The target was a GNAT family N-acetyltransferase.

Target sequence: MPRIRPAHVDDLPAISAVCLAAFTAAVAPSLSAAGIATFGSVAAAEAFGARLQGDNHILVTEQDGRVVGVIELKEGRHLAMLFVDPACQGQGIGHALFEAVLPQVREPVVTVRASLNAVPTYLRYGFALDGEVGEFNGLVYQQMVRAAT

Starting binder sequence: SIFKNMLKVLKKLEESFENASEKEKRVILKMVVVIDFYIEERRREAKDEGSEAYKEIKRIIRKFQKPIREFKKQYGGEDDDDEYEKEEFQ

Co-folded model of the target and the binder:
């Protein structure tokens, strides 16, 4: 039975593995090597560790003793990460993670820089497009915004 | 499929590795280790999609084994047999 809980330092390698696997499966094929490396830096276990010590809320979904989903809310306002193990998609894990992190939002709105393939998912979660497609160091994204409540 | 996409990414990483900065090389090596772990957890599924794709994935990953060994030596020679991350804490 899937369970959502706060991330622990011992989870960091598994968190990184889930995020990198999901990114590699769905997002990376359309990106340059530079964009892939940019994400690899942000999703490294050490990078998650540094953010876990900061003003970030990281939740994991655990299923059968494995981390299968990760969400990160940065500074109470920005979804920095939302990834589900590709083998476990279609089970509502991503939506449950999003619902679980919403109480931690401290601003009237929550934002995300969505990979283009994820835009339909965030539309279903109630986000709206906010501007044009952008690019940061080879990562292509659509800025999106949602009311916190 | 997921494995076809992973192969495409591995080919991009392989092609870019020699000219990458040292920081980028370390990131690439970490990604290859994670991909290898993910593929091995799903070995049967990967082979069911085609043994040729699995073999090609493993061939590319094998090319990174020497740089991965050198990377591990730089960061303390940790034993990676455990499922838990090796910690610096005593």
């Amino acid at each position: 039975m899937p369970r959502i809980r706060p991330a622990h330092v011992d989870d960091l390698p598994a968190i990184s593995a889930v995020c990198l696997a999901a990114f590699t499966a769905a997002v990376a094929p359309s990106l340059s090597a530079a964009g892939i490396a940019t994400f690899g830096s942000v999703a490294a276990a050490e990078a998650f560790g540094a953010r876990l010590q900061g003003d970030n809320h990281i939740l994991v979904t655990e299923q059968d003793g494995r981390v299968v989903g990760v969400i990160e809310l940065k500074e109470g306002r920005h979804l920095a990460m939302l990834f589900v193990d590709p083998a476990c998609q279609g089970q509502g894990i991503g939506h449950a993670l999003f619902e679980a992190v919403l109480p931690q939002v401290r601003e009237p709105v929550v934002t995300v820089r969505a990979s283009l393939n994820a835009v339909p998912t965030y539309l279903r979660y109630g986000f709206a497009l906010d501007g044009e497609v952008g690019e940061f160091n080879g990562l292509v994204y659509q800025q999106m915004v949602r009311a916190a409540t | 499929s997921i494995f076809k996409n992973m192969l495409k990414v591995l080919k991009k990483l392989e092609e870019s590795f020699e000219n990458a900065s040292e920081k980028e090389k370390r990131v690439i090596l970490k990604m290859v280790v994670v991909i290898d772990f993910y593929i091995e957890e799903r070995r049967r599924e990967a082979k069911d999609e085609g043994s040729e794709a699995y073999k090609e994935i493993k061939r590319i990953i094998r090319k990174f084994q020497k740089p991965i060994r050198e990377f591990k030596k730089q960061y303390g020679g940790e034993d990676d047999d455990d499922e838990y991350e090796k910690e610096e804490f005593q």

The structures and effects reported here were computed by a structural model, not measured; they are likely, but remain unverified.

### Step 1: D80E

The first replacement was D80E, in the loop near the binder's C-terminal end. When it was applied, predicted binding to the target persisted essentially unchanged, and the running best stayed as it was. D80 had no steady contact with the target, and E80 had none either. Both side chains are acidic, and E80 is only slightly longer, so the replacement probably offered the target nothing new.

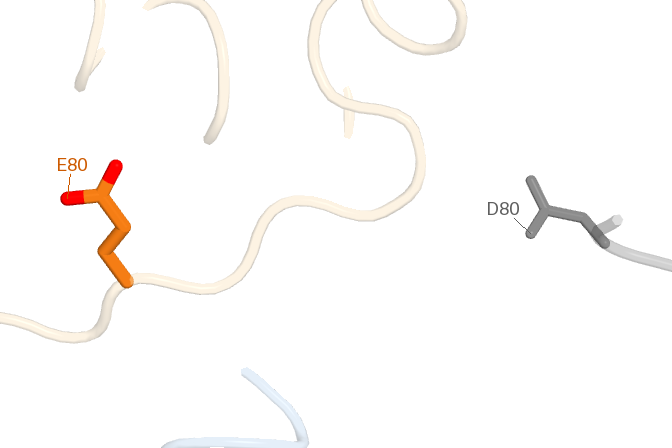
Close-up of D80E, with the old side chain in gray and the new one in orange; the target's residues, blue in these close-ups, are too far away to be drawn. The close-ups each come from a single predicted structure, whose polar contacts are dashed; a bond that most other predictions lack is treated as absent in the text.

### Step 2: V9E

The next replacement was V9E, on the binder's helix 1. In this model, it appeared to leave the binder worse at binding the target, so the running best was kept. V9 had packed against the target's T24, A28, P29 and I36, a mostly nonpolar patch. With E9 the model no longer settled on a reliable placement, so no new contacts can be described. The likely reason is that a charged side chain was poorly suited to a spot where a small nonpolar one had been buried.

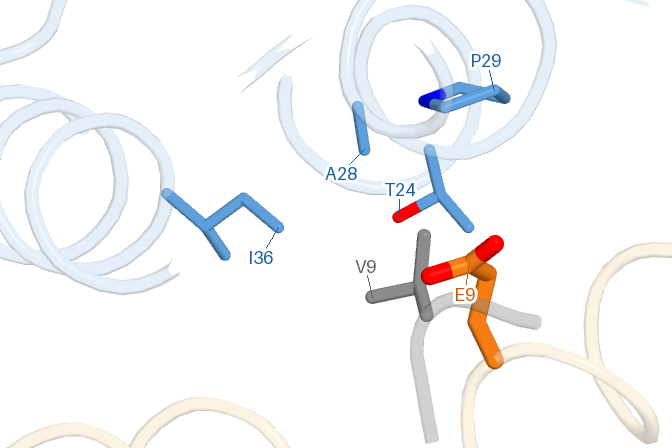
Close-up of V9E beside the target's T24, A28, P29 and I36.

### Step 3: M6L

Here the replacement was M6L, also on helix 1 and one turn before V9. For the binder in complex with the target, M6L was predicted to be an affinity-neutral change, and the running best was retained. M6 had packed on the target's A21 and T24; L6 kept only T24. The binder also shifted its position. The binder's I2 gained A21, N5 gained T24 and K30 gained E46, while V9 lost A28 and P29. Both side chains are nonpolar and of similar size, which may be why the gains and losses roughly balanced.

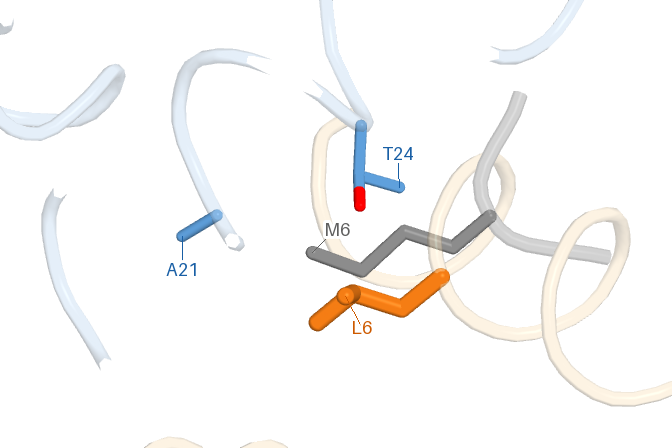
Close-up of M6L beside the target's A21 and T24.

### Step 4: K12P

The replacement in this step was K12P, further along helix 1. Once it was made, the binder was predicted to grip the target more loosely than the running best did, and the running best did not change. The side chain of K12 had formed hydrogen bonds to the backbone of the target's P29 and L31. With P12 the model gave no dependable placement. Proline's side chain cannot form hydrogen bonds, and proline tends to disrupt a helix; either effect could have contributed.

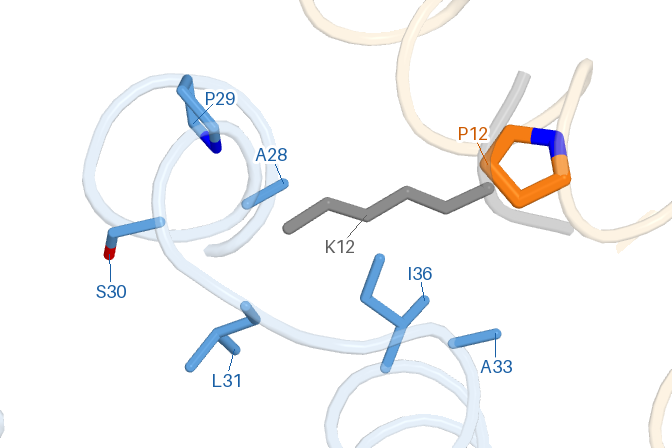
Close-up of K12P beside the target's A28, P29, S30, L31, A33 and I36.

### Step 5: E85K

E85K reversed a charge in the binder's C-terminal loop. Its predicted affinity class was unaltered, and the running best carried on. E85 had no steady contact with the target, and K85 came only loosely near the target's A50. Elsewhere, the binder's F37 gained packing on A17 and Y84 gained packing on A47, without a visible benefit to the prediction. The side chain at position 85 probably sat too far from the target for its charge to matter much.

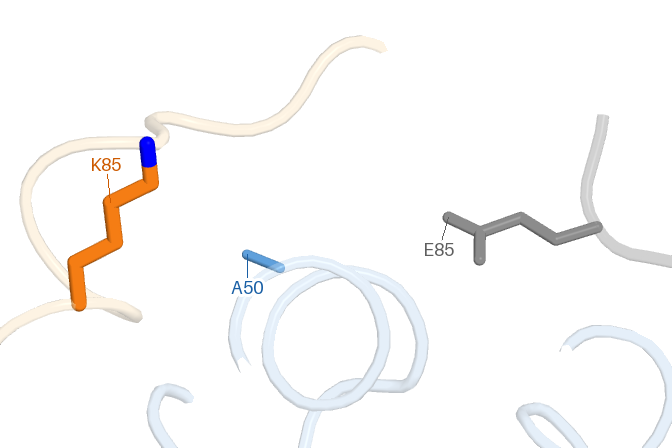
Close-up of E85K beside the target's A50.

### Step 6: L13Y

L13Y put a larger, aromatic side chain on helix 1, next to K12. The binding outlook was likely negative: the variant was predicted to bind worse than the running best, which was kept. L13 had packed on the target's I36. With Y13 the model lost confidence in how the binder sat, so the fate of that contact is unknown. The added bulk and the polar hydroxyl may have been hard to accommodate where leucine had fitted.

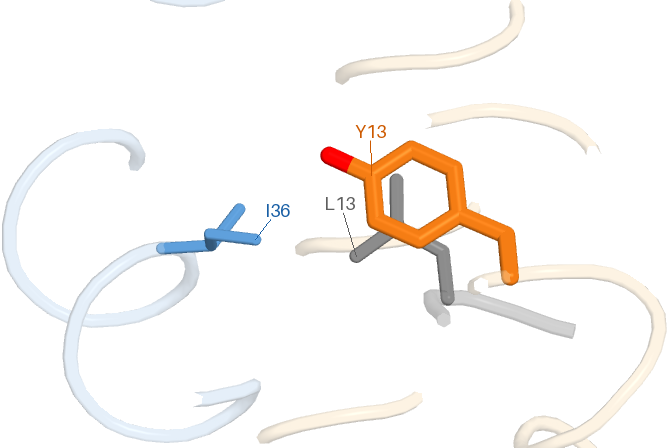
Close-up of L13Y beside the target's I36.

### Step 7: N5G

N5G removed the side chain of a residue near the start of helix 1. When it was applied, the predicted strength of binding held steady, and the running best was not replaced. The side chain of N5 had formed a hydrogen bond to the backbone of the target's A25 and had packed on A25 and P29. G5 has no side chain to do either, and was left only loosely near T24. The lost contacts would suggest a penalty, yet none was predicted; the contacts do not explain why.

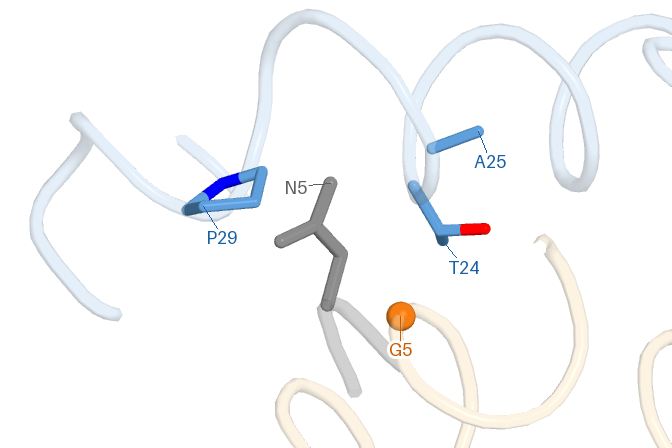
Close-up of N5G beside the target's T24, A25 and P29.

### Step 8: V27G

V27G replaced a nonpolar side chain near the start of the binder's helix 2 with a single hydrogen. In this model, it appeared to leave the binder far better at binding the target, and the variant became the running best. V27 had packed on the target's A37 and G40. G27 was only loosely near A37, G40 and S41. In exchange, the binder's L13 gained packing on A33 and F37 gained packing on A17. Less bulk at position 27 may have let other residues sit better, but these few contacts do not account for so large a gain.

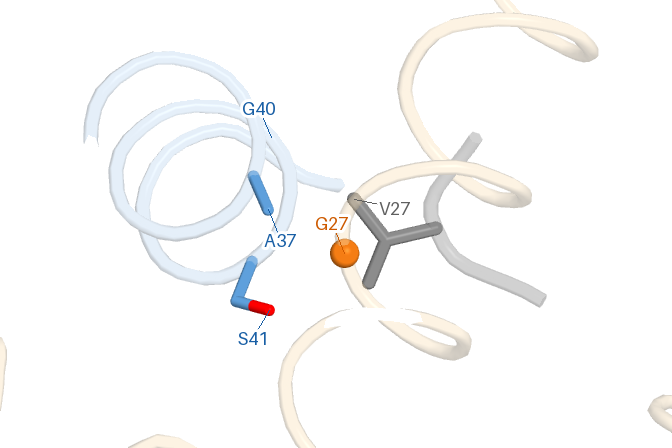
Close-up of V27G beside the target's A37, G40 and S41.

### Step 9: V34A

V34A, made on the V27G binder, trimmed another nonpolar side chain on helix 2. For the binder in complex with the target, it was predicted to be an affinity-enhancing change, a plain improvement that was carried forward. V34 had packed on the target's A17 and L20; A34 kept L20. The binder's F37 gained A14 and R42 gained packing on R66, while N5 lost P29. The smaller alanine may have made room for neighbouring residues such as F37 to come closer, while still offering L20 a nonpolar surface.

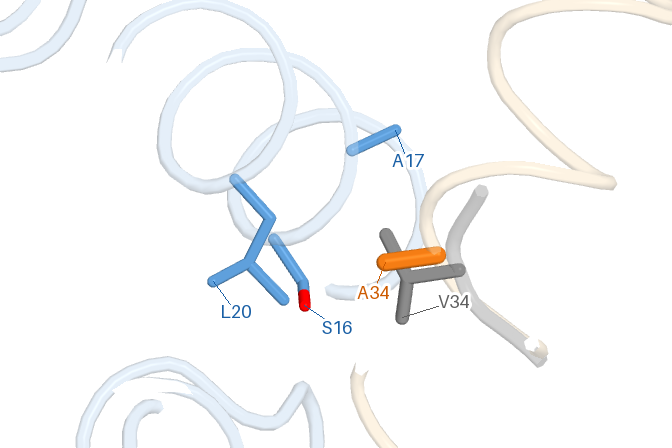
Close-up of V34A beside the target's S16, A17 and L20.

### Step 10: I35L

I35L, added to V27G and V34A, exchanged one nonpolar side chain for another of the same size but different branching. Once it was made, the binder was predicted to grip the target more tightly than the running best did, again a plain improvement, and the variant took over as the running best. I35 had been only loosely near the target's T24; L35 was loosely near L20, A21 and T24. Elsewhere, the binder's N5 regained P29, E41 gained packing on R66 and E87 gained packing on F136, while M6 lost A21. The improvement may owe more to these shifts than to position 35 itself, though the contacts cannot settle that. E41 and R66 at least carry opposite charges.

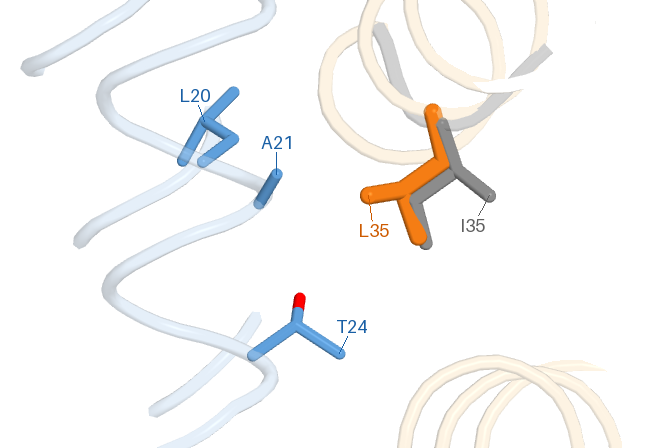
Close-up of I35L beside the target's L20, A21 and T24.

### Step 11: S16A

S16A replaced a small polar side chain with a small nonpolar one, towards the end of helix 1. Its predicted affinity class was unaltered, and the running best remained in place. S16 had been only loosely near the target's A33, and A16 stayed in much the same relation to it. With so little contact on either side of the change, the loss of a hydroxyl probably made no real difference.

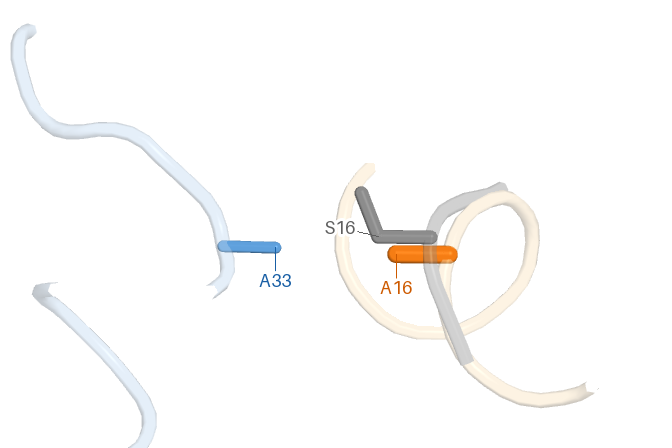
Close-up of S16A beside the target's A33.

### Step 12: A20S

A20S made the opposite kind of exchange, adding a hydroxyl in the loop between the binder's first two helices. The binding outlook was likely neutral, and the running best was left as it was. Neither A20 nor S20 had steady contact with the target. The binder's K12 lost its packing on A33, with no predicted cost. The position was probably too remote for so small a change to register.

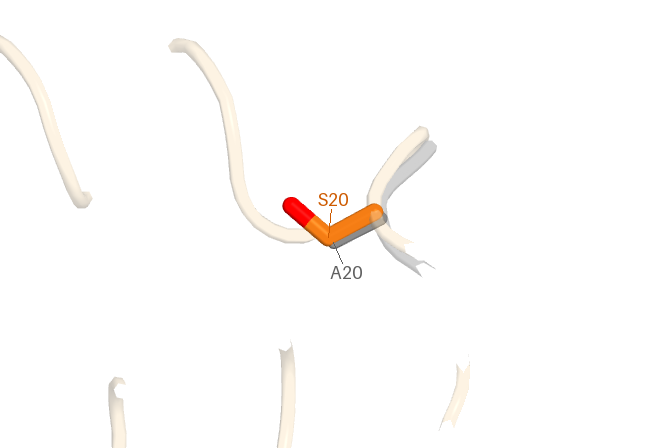
Close-up of A20S, with no target residue close enough to be drawn.

### Step 13: L13Y

L13Y was tried again, now on a binder carrying V27G, V34A and I35L. When it was applied, predicted binding to the target weakened, and the running best was kept. L13 had packed on the target's A33 and I36; Y13 held on to I36 but lost A33. The binder's I2 gained A87, M6 gained A21 and K30 gained a salt bridge with E46. Against that, N5 lost P29, and V9 lost both P29 and I36. As in the earlier attempt, the larger tyrosine may have fitted less well than leucine, here at the expense of its neighbours' packing.

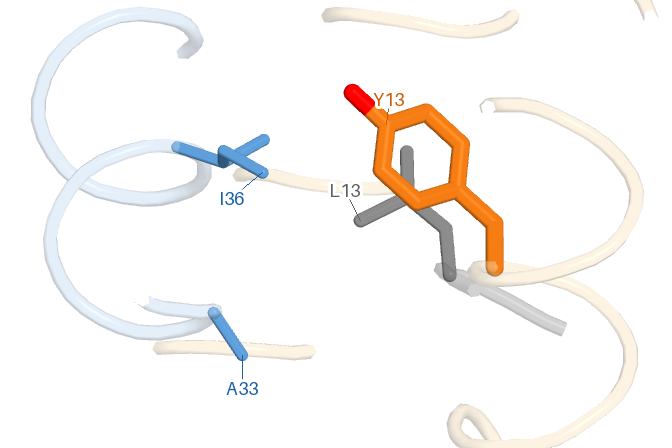
Close-up of L13Y, in the later binder, beside the target's A33 and I36.

### Step 14: N5K

N5K placed a longer, positively charged side chain near the start of helix 1. In this model, it appeared to leave the binder no better or worse at binding the target, and the running best stood. N5 had formed a side-chain hydrogen bond to the backbone of the target's A25 and had packed on P29. K5 kept the hydrogen bond and packed on A25 instead. Elsewhere, V9 lost P29, K12 lost its hydrogen bond to the backbone of P29, and E87 lost F136. Lysine can still form hydrogen bonds, which may have helped offset those losses.

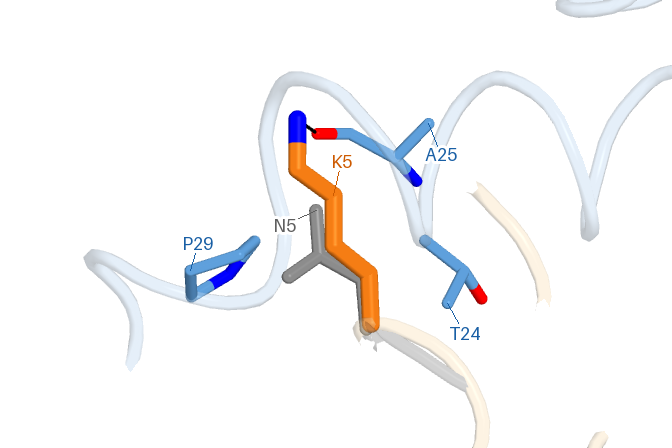
Close-up of N5K beside the target's T24, A25 and P29.

### Step 15: D80E

D80E was also repeated on the improved binder. It was again predicted to be an affinity-neutral change for the complex, and the running best was unchanged. Neither D80 nor E80 had steady contact with the target. The same acidic charge, carried on a slightly longer side chain, probably still had nothing to act on.

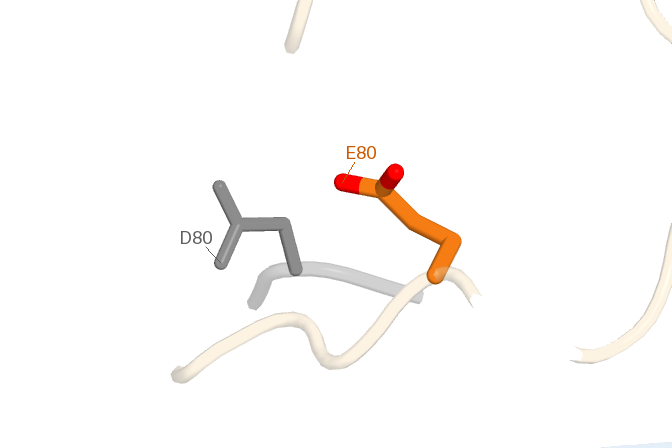
Close-up of D80E, in the later binder, with no target residue close enough to be drawn.

### Step 16: D81E

D81E made the same exchange at the next loop position. Once it was made, the binder was predicted to grip the target about as tightly as the running best did, and the running best was retained. Neither side chain had steady contact with the target. The binder's Y84 gained packing on F136, without a predicted benefit. Here too, the charge was kept and the position probably lay too far from the target to matter.

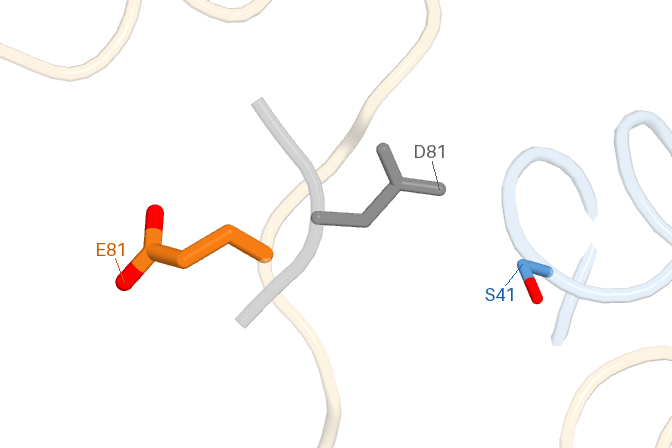
Close-up of D81E, with the target's S41 the nearest residue drawn.

### Step 17: E24Y

E24Y exchanged an acidic side chain for a large aromatic one on helix 2. Its predicted affinity class was unaltered, and the running best was kept. E24 had packed on the target's A34 and A37, and Y24 packed on the same two residues. Neither the loss of charge nor the added ring changed those contacts, which may be why the prediction did not move.

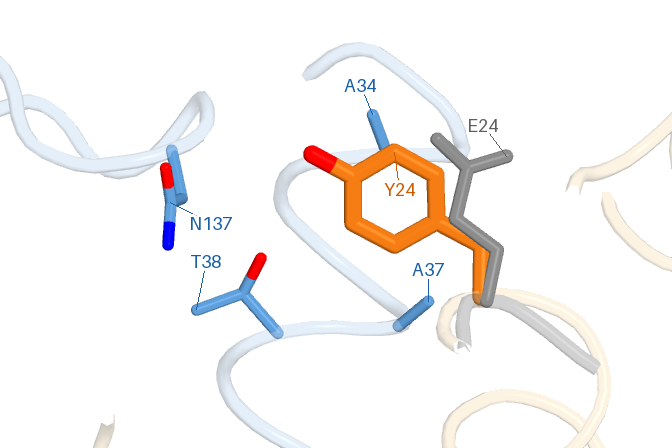
Close-up of E24Y beside the target's A34, A37, T38 and N137.

### The best binder and what the target favored

The best binder overall combined V27G, V34A and I35L, and was predicted to bind far better than the starting design.

Best binder sequence: SIFKNMLKVLKKLEESFENASEKEKRGILKMVVALDFYIEERRREAKDEGSEAYKEIKRIIRKFQKPIREFKKQYGGEDDDDEYEKEEFQ

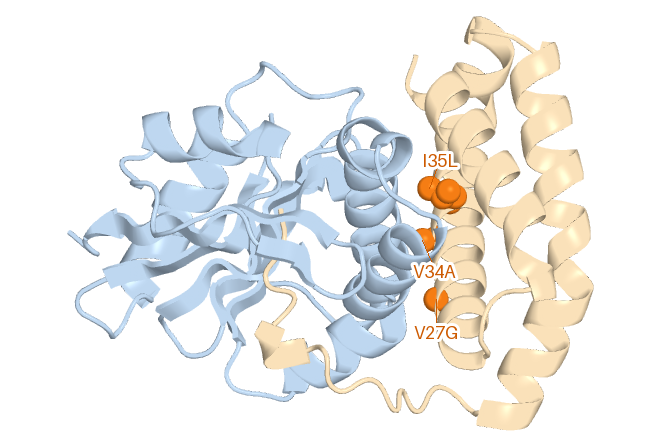
The whole complex, with the target in pale blue, the binder in pale orange and the side chains that differ from the start as orange spheres.

The predictions favor a helix 1 that presents compact nonpolar side chains to the target's T24, A28, P29, A33 and I36. Position 9 did not tolerate glutamate, and position 13 favored leucine over tyrosine in both binders tested. Position 6 accepted either methionine or leucine. At position 12, lysine is favored over proline; its side chain reaches the backbone of P29 and L31. Position 5 was more forgiving: asparagine, glycine and lysine were predicted to do about equally well, so its hydrogen bond to A25 does not appear essential.

On helix 2, small side chains are favored where it runs close to the target: glycine at position 27, near A37 and G40, and alanine at position 34, against L20. Leucine is favored over isoleucine at position 35, although its own contacts are slight. Each of these was tested alone on the binder of its time, but none was tested in the other backgrounds. In the final model, F37 packs on P13, A14 and A17, which suits a nonpolar aromatic side chain. Position 24 accepted glutamate or tyrosine.

Charge matters at the rim. The binder's E41 and E45 meet the target's R66, R42 pairs with D85, and E88 pairs with K74, so opposite charges suit these places. In the C-terminal loop, F89 packs on F39, L139 and Y141, while Q90 forms hydrogen bonds to the backbone of L79 and A80. None of these charged or loop contacts was tested by replacement, so their importance is inferred from the model alone.

What the predictions advise against is a charge in the nonpolar patch around V9, proline at position 12, and extra bulk at position 13. Changes at positions 16, 20, 80, 81 and 85, which touch the target little or not at all, are expected to make little difference.